# Nanobody swaps against a Leptospira anti-sigma factor antagonist

The target was the anti-sigma factor antagonist from Leptospira: MDYTEESENGNLLLHLEGNLDMLNAGILKERMLEAVKTNYTYIILDLSNVGFVDSSGFGLLILINEKLKNLGKNKLRIANVSRSVQQVFRISKISEVVDVFPTVEEALH

The starting nanobody (numbered sequentially, not by an antibody scheme) was: QVQLVESGGGVVQAGGSLRLSCAASGSINSLNIMAWYRQAPGNVRRLVAAIVVGIDRTNYEDSVRGRFTISRDNAENTVSLQMNSLKPEDTAIYYCNVLFYNRARGEYEQSWGQGTQVTVSS

In silico complex, binder last:
């Protein structure tokens, strides 16, 4: 898992590339745990280049959102979920836990 | 290719309980979600409960929350649906479903069981 990041108007945007899985989630997890402690308005994950999410990746999204919630911060935001991954998100009802947007543009507002 | 075998359906009085089971076999290494759906006469098939494999996070449709429990036995690749306080409105064909990632095709796929009838009489 590679990612690039941008900061924009107090938001953190992480552009994920590759699989969000057990092998790759650890590097992203360390960055996101640090980001939770930073005073960002929103933390936004761009999943446009993510074709596969396993239980570890799914668990990471939930974990980070729980940490944000426990600190009284805004929910984790997810954008550009690929058509392939949308099935996982729909059946799991993850949109009841994190905020999901069609585009990064929408997730920034 | 994942094959699903359901069991546990039947006829029960309102207020009663049933336990459905579904055993999954085949190429399971990429199994992501196991779920139960139901289809009442004249209606579309709807999600009842789902469990995310590995972390065992569950979700339920509102009408069954607190009455039904989905659970998984990792050692047997079996998902169960414990149905308590059954109502006539729960009468339906119940289908086991798995969502898995087909690494050879690079996409998610679903497999369905044959369905098991649950009938709740008043």
């Amino acid at each position: 898992m590679d990612y690039t990041e941008e900061s924009e108007n107090g938001n953190l945007l992480l552009h994920l590339e590759g699989n969000l899985d057990m092998l790759n989630a650890g590097i992203l997890k360390e960055r996101m745990l640090e980001a939770v402690k930073t005073n960002y308005t929103y933390i936004i994950l761009d999943l446009s280049n993510v074709g596969f999410v396993d239980s570890s990746g799914f668990g990471l999204l939930i974990l980070i959102n729980e940490k944000l919630k426990n600190l009284g911060k805004n929910k984790l935001r997810i954008a550009n979920v690929s058509r392939s991954v949308q099935q996982v998100f729909r059946i799991s009802k993850i949109s009841e836990v994190v905020d999901v947007f069609p585009t990064v543009e929408e997730a920034l507002h | 290719q994942v094959q699903l075998v359901e069991s546990g359906g039947g006829v029960v009085q309102a207020g009663g309980s049933l336990r459905l089971s579904c055993a999954a076999s085949g190429s399971i290494n990429s199994l992501n979600i196991m779920a139960w759906y139901r289809q009442a006469p004249g209606n579309v098939r709807r999600l009842v409960a789902a469990i995310v494999v590995g972390i065992d996070r569950t979700n339920y449709e509102d009408s069954v929350r607190g009455r039904f429990t989905i659970s998984r036995d990792n050692a047997e690749n079996t998902v169960s649906l414990q149905m308590n306080s059954l109502k006539p409105e729960d009468t339906a064909i119940y289908y086991c479903n798995v969502l898995f990632y087909n690494r050879a095709r690079g996409e998610y796929e679903q497999s369905w069981g044959q369905g098991t009838q649950v009938t709740v009489s008043s």

All structures and binding effects here are model predictions, and experiments might show something different.

## CDR1 and CDR2 near target Ser55 and Phe58

The first mutant put alanine in place of Val52, a CDR2 residue that rested against target Phe58. With this swap, the binder was predicted to hold the target more loosely, and the starting design remained the parent. Ala52 only grazed target Ser92, and nearby contacts shifted, with binder Asn32 and Tyr60 losing their hydrogen bonds. Alanine was probably too short to reach the phenyl ring.

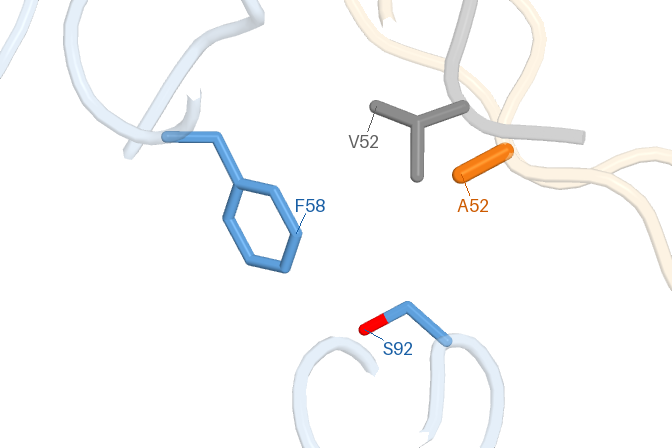
Alanine (orange) in place of Val52 (gray), with target Phe58 and Ser92 in blue. Throughout, dashed lines are the polar contacts of just the one model drawn; the discussion ignores those that don't recur across predictions.

Next came leucine in place of Asn32, a CDR1 residue that hydrogen-bonded to the backbone of target Val53. Computed against the parent, the outcome was positive for binding, and this mutant became the new parent. Leu32 lay against target Asp54, Ser55 and Val88. Burying a nonpolar side chain there was probably worth more than a hydrogen bond that water could also supply.

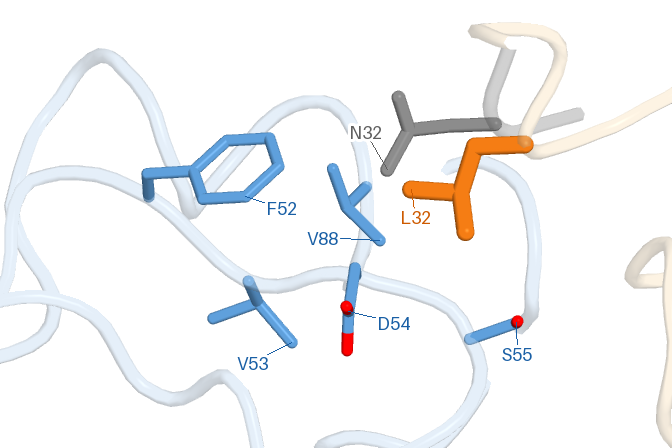
Leucine in place of Asn32, with target Val53, Asp54, Ser55 and Val88.

Valine went in place of Ile55, which touched target Phe58 from CDR2. The binder's predicted affinity held steady, and the parent was kept. Val55 leaned on target Ser55 instead, while binder Arg57 gained a hydrogen bond to the backbone of target Lys93. A slightly smaller branched side chain apparently served about as well.

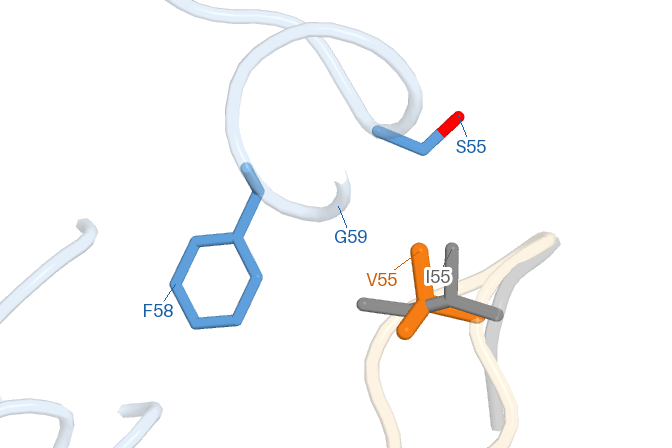
Valine in place of Ile55, with target Ser55, Phe58 and Gly59.

Glycine was then tried in place of Ile55, the same neighbour of target Phe58. Once it was in, the binder was predicted to bind far more loosely, and isoleucine stayed. The mutant could not be placed reliably on the target, so its contacts were unknown. Glycine removes the side chain and frees the backbone, and either change could have unsettled CDR2.

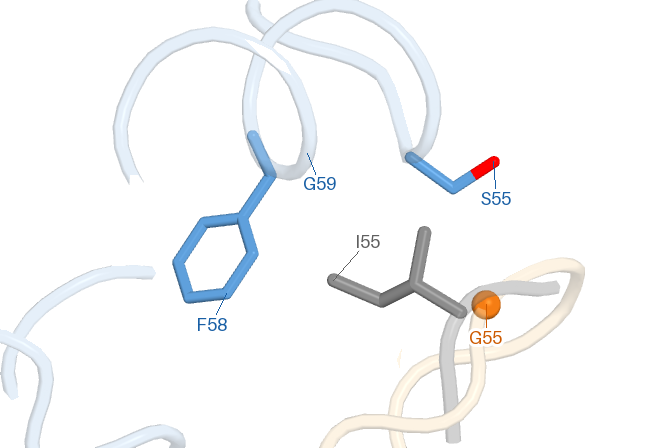
Glycine in place of Ile55, with target Ser55, Phe58 and Gly59.

## CDR2 between target Phe58 and Lys93

The next mutant carried alanine in place of Asn59, a CDR2 residue that hydrogen-bonded to the backbone of target Ile91 and lay against Ser92 and Lys93. The computed effect on binding was negative, and the swap was dropped. Ala59 still touched target Ser92 and Lys93, and binder Arg57 gained a bond to the Lys93 backbone. The likely cost was the amide's hydrogen bond, which a methyl group cannot make.

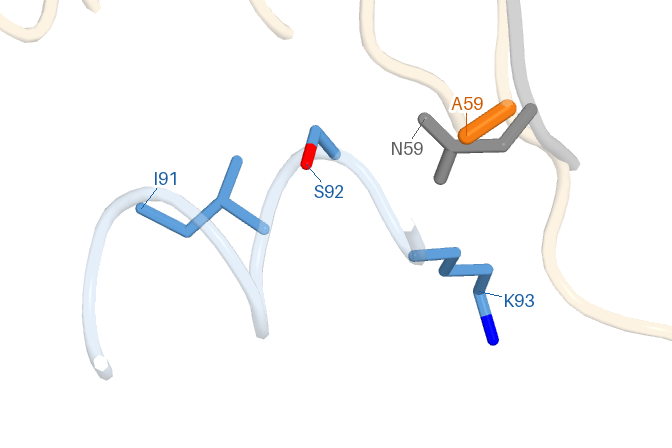
Alanine in place of Asn59, with target Ile91, Ser92 and Lys93.

Tyrosine was put in place of Val52, beside target Phe58. Predicted affinity fell sharply, leaving the parent unchanged. No dependable binding arrangement emerged. The space that held a valine probably could not take a large, rigid ring.

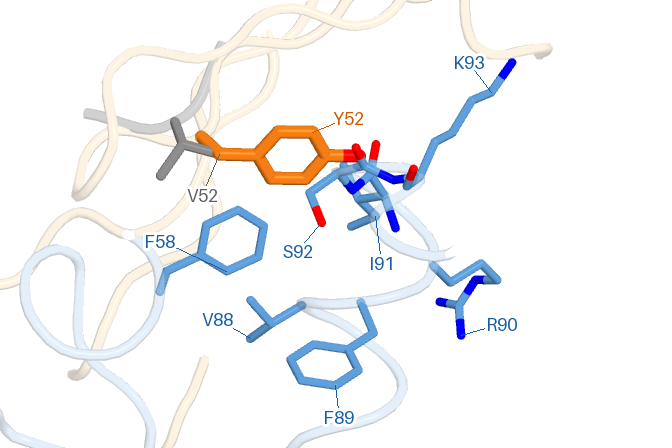
Tyrosine in place of Val52, overlaid on the parent's pose, with target Phe58 and the stretch from Val88 to Lys93.

Another mutant had tyrosine in place of Asn59, whose side chain met target Ile91, Ser92 and Lys93. With this swap, the binder was expected to hold the target much more loosely, so asparagine was retained. Its position on the target was again uncertain. Taken with the alanine result, this suggested that the site suited a compact polar group able to reach the target's backbone.

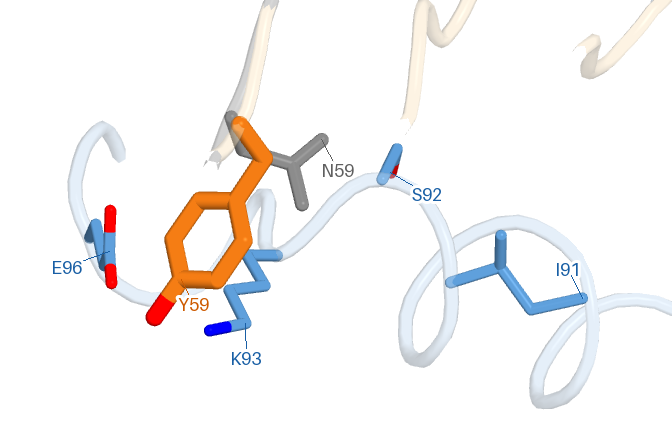
Tyrosine in place of Asn59, overlaid on the parent's pose, with target Ile91, Ser92, Lys93 and Glu96.

## CDR3 and CDR2 around target Val88 and Phe58

In CDR3, isoleucine went in place of Gln110, which only brushed target Gln87 and Ile91. Computed against the parent, the outcome was strongly negative for binding, and the swap was not kept. Ile110 brushed the same residues. Elsewhere, binder Ile55 reached target Ser55 and binder Tyr108 reached target Val85, while the salt bridge from binder Arg65 to target Glu96 disappeared. The contacts at position 110 did not explain so large a drop.

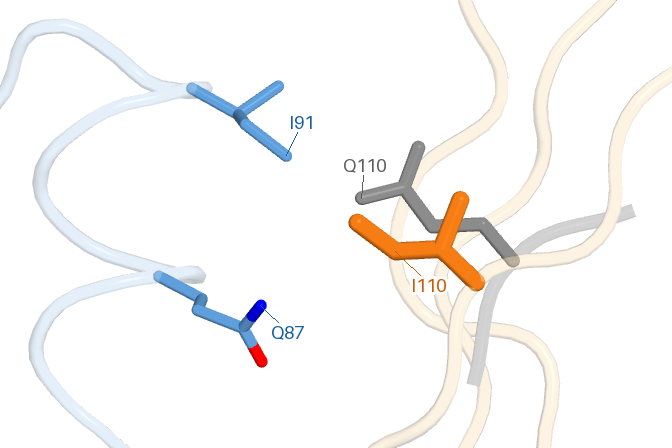
Isoleucine in place of Gln110, with target Gln87 and Ile91.

Histidine was tried in place of Leu99, a CDR3 residue seated on target Val88 and Ile91. The binder's modelled affinity fell steeply, and leucine stayed. His99 met the same residues, but among other shifts, binder Ile55 left target Phe58 and binder Arg65 lost its salt bridge. A polar imidazole probably sat poorly on this hydrocarbon surface, which offered its nitrogens no partners.

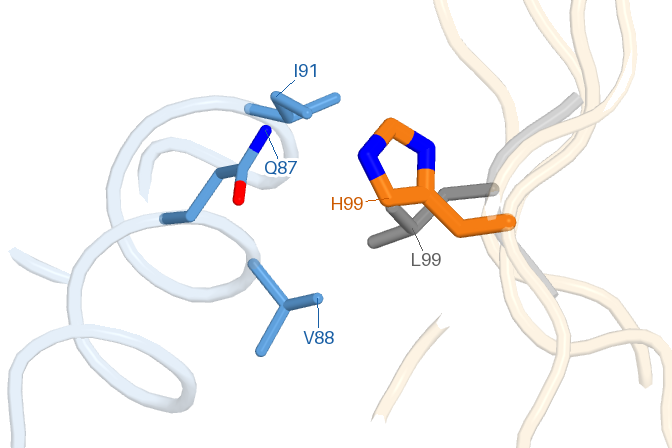
Histidine in place of Leu99, with target Gln87, Val88 and Ile91.

Back in CDR2, a mutant carried isoleucine in place of Val52, which contacted target Phe58. Once modified, the binder was predicted to bind more loosely, and the parent stood. Ile52 touched target Ser55 and Ser92 as well as Phe58, and some neighbours gained contact with Ser55. However, binder Ile33, Ile55 and Asn59 came away from target Val88, Phe58 and Ser92, respectively. Even one extra carbon seemed to displace the surrounding residues, which, with the alanine and tyrosine results, pointed to a valine-sized space.

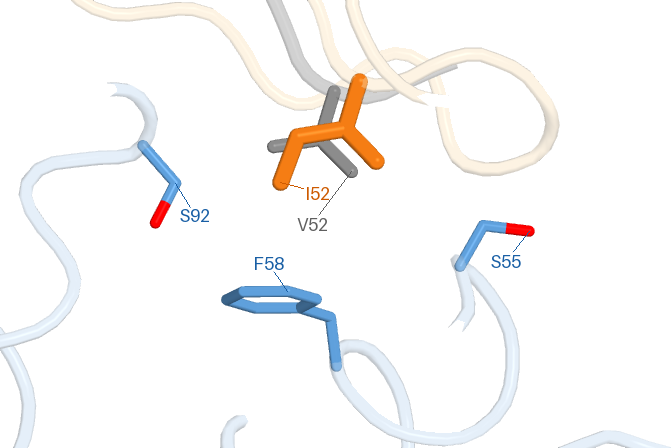
Isoleucine in place of Val52, with target Ser55, Phe58 and Ser92.

Methionine then went in place of Tyr108, a CDR3 residue that lay against target Phe52, Ser84 and Val88 and hydrogen-bonded to the backbone of target Val53. Relative to the parent, the computed result was heavily negative for binding, and tyrosine was retained. Met108 still reached target Phe52 and Ser84, but lost Val88 and the hydrogen bond. Binder Tyr60 and Arg65 also lost their polar links to the target. A flexible thioether apparently could not stand in for the ring and hydroxyl together.

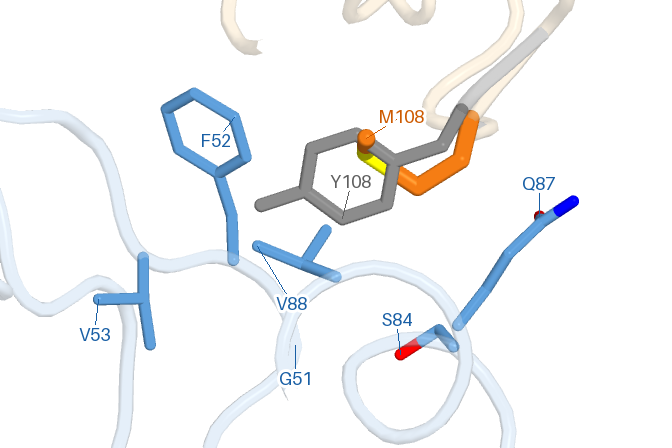
Methionine in place of Tyr108, with target Phe52, Val53, Ser84 and Val88.

## The target's helical face and Phe52 loop

The next swap was phenylalanine in place of Arg57, a CDR2 residue in only glancing contact with target Phe58, Ile62, Lys93 and Val97. Predicted affinity rose, and this mutant, still carrying Leu32, became the parent. Phe57 nestled among target Phe58, Ile62, Ser92, Ile94 and Val97. This largely hydrophobic patch probably suited an aromatic ring better than a charged group. A close approach between the positive charges of binder Arg65 and target Lys93 also disappeared, which may have helped, although binder Tyr60 lost its backbone hydrogen bond to that lysine.

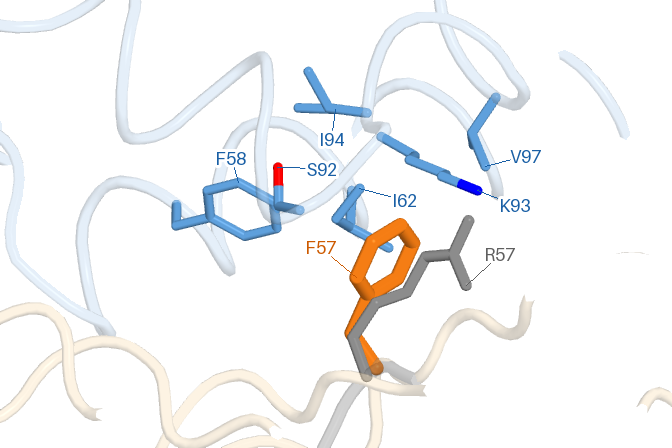
Phenylalanine in place of Arg57, with target Phe58, Ile62, Ser92, Lys93, Ile94 and Val97.

Phenylalanine was also put in place of Ile33, which sat on target Val88, Ile91 and Ser92 from CDR1. With this swap, the binder was predicted to bind far more loosely, and isoleucine was kept. Phe33 touched the same residues, but binder Ile55 lost target Phe58 while binder Val52 picked up target Ser55. The bulkier ring may have pushed the adjacent CDR2 out of position.

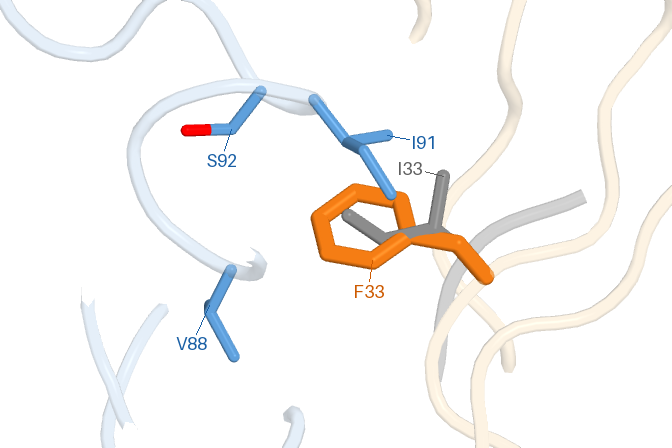
Phenylalanine in place of Ile33, with target Val88, Ile91 and Ser92.

Another mutant had tyrosine in place of Ile55, which in this parent rested on target Phe58 and Gly59. The computed comparison came out negative for binding, and the swap was set aside. Tyr55 lay along target Ser55, Ser56 and Gly59, away from Phe58. Together with the valine and glycine mutants, this suggested a preference for a medium-sized, branched, nonpolar side chain.

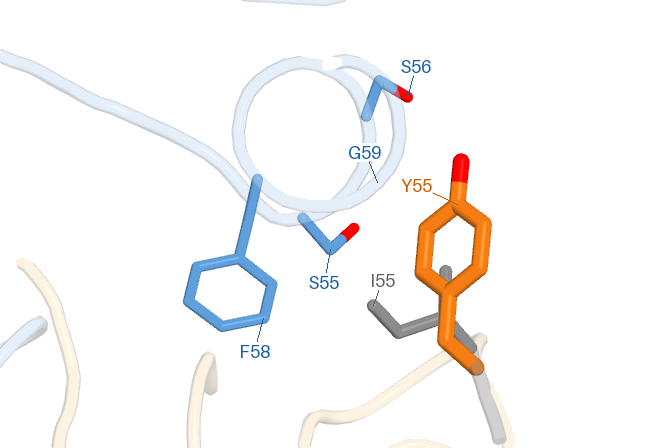
Tyrosine in place of Ile55, with target Ser55, Ser56, Phe58 and Gly59.

In CDR3, leucine went in place of Tyr101, which leaned on target Phe52. The binder's expected affinity stayed about level, and the parent kept its tyrosine. Leu101 still met target Phe52, suggesting that this contact did not require a ring. Binder Arg103 formed salt bridges with target Asp21 and Asp54, and binder Tyr60 regained its hydrogen bond, while binder Ile33 left target Ser92. These shifts brought no clear net gain.

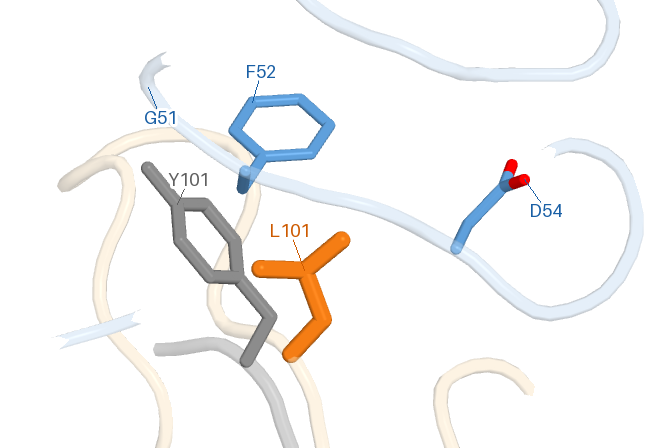
Leucine in place of Tyr101, with target Gly51, Phe52 and Asp54.

Valine was tried in place of Ile33, the CDR1 residue spanning target Val88, Ile91 and Ser92. Once it was in, the binder was predicted to hold the target more loosely, and the parent was unchanged. Val33 reached only target Ile91. Valine seemed too short to cover this patch, much as phenylalanine had seemed too bulky.

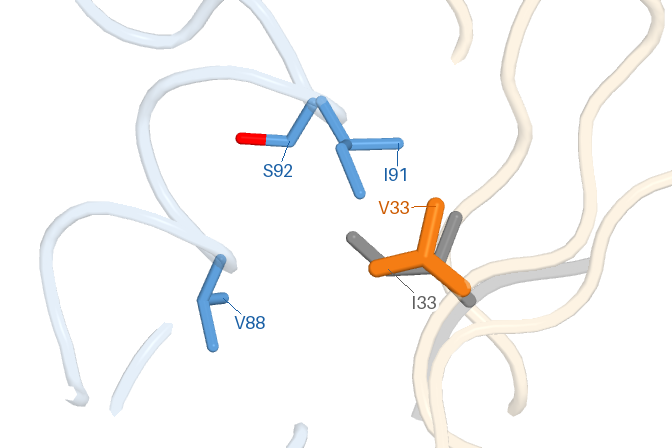
Valine in place of Ile33, with target Val88, Ile91 and Ser92.

## The whole interface

The best design carried leucine in place of Asn32 and phenylalanine in place of Arg57. It was predicted to bind far better than the starting nanobody, and its interface was modelled with confidence.

Its sequence was: QVQLVESGGGVVQAGGSLRLSCAASGSINSLLIMAWYRQAPGNVRRLVAAIVVGIDFTNYEDSVRGRFTISRDNAENTVSLQMNSLKPEDTAIYYCNVLFYNRARGEYEQSWGQGTQVTVSS

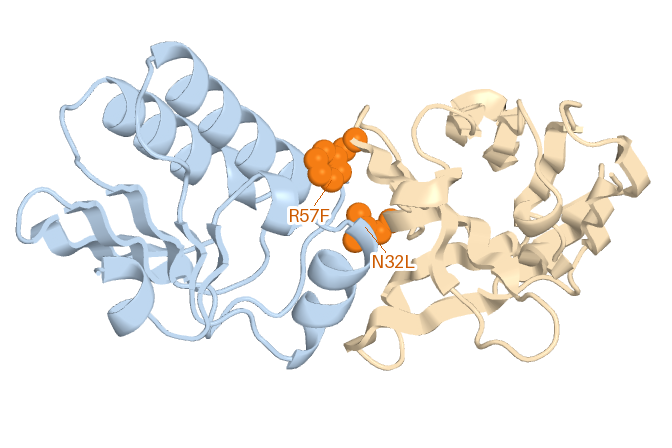
The final complex, with the target in pale blue, the binder in pale orange, and the swapped side chains Leu32 and Phe57 as orange spheres.

The predictions favoured closely fitted nonpolar side chains on the target's helices. Binder position 57 benefited from an aromatic ring among target Phe58, Ile62, Ile94 and Val97. Binder Leu32, Ile33 and Leu99 supplied aliphatic cover around target Val88 and Ile91. Beside target Phe58, binder position 52 did best with valine, while position 55 accepted isoleucine or valine.

They also favoured particular hydrogen bonds to the target's backbone. Binder Tyr108 combined ring packing with a bond to target Val53, and the compact amide of binder Asn59 bonded to target Ile91 or, in the final design, Ser92. Binder position 101 was more permissive, taking tyrosine or leucine against target Phe52.

The predictions argued against aromatic bulk at binder positions 33, 52, 55 and 59, and against trimming those sites to valine at 33, alanine at 52 or 59, or glycine at 55. They also disfavoured isoleucine at 52, histidine at 99, methionine at 108 and, for unclear reasons, isoleucine at 110. Added bulk paid off in the models where a nonpolar side chain replaced a polar one beside underused hydrophobic surface, and tended to cost binding where the fit was already close.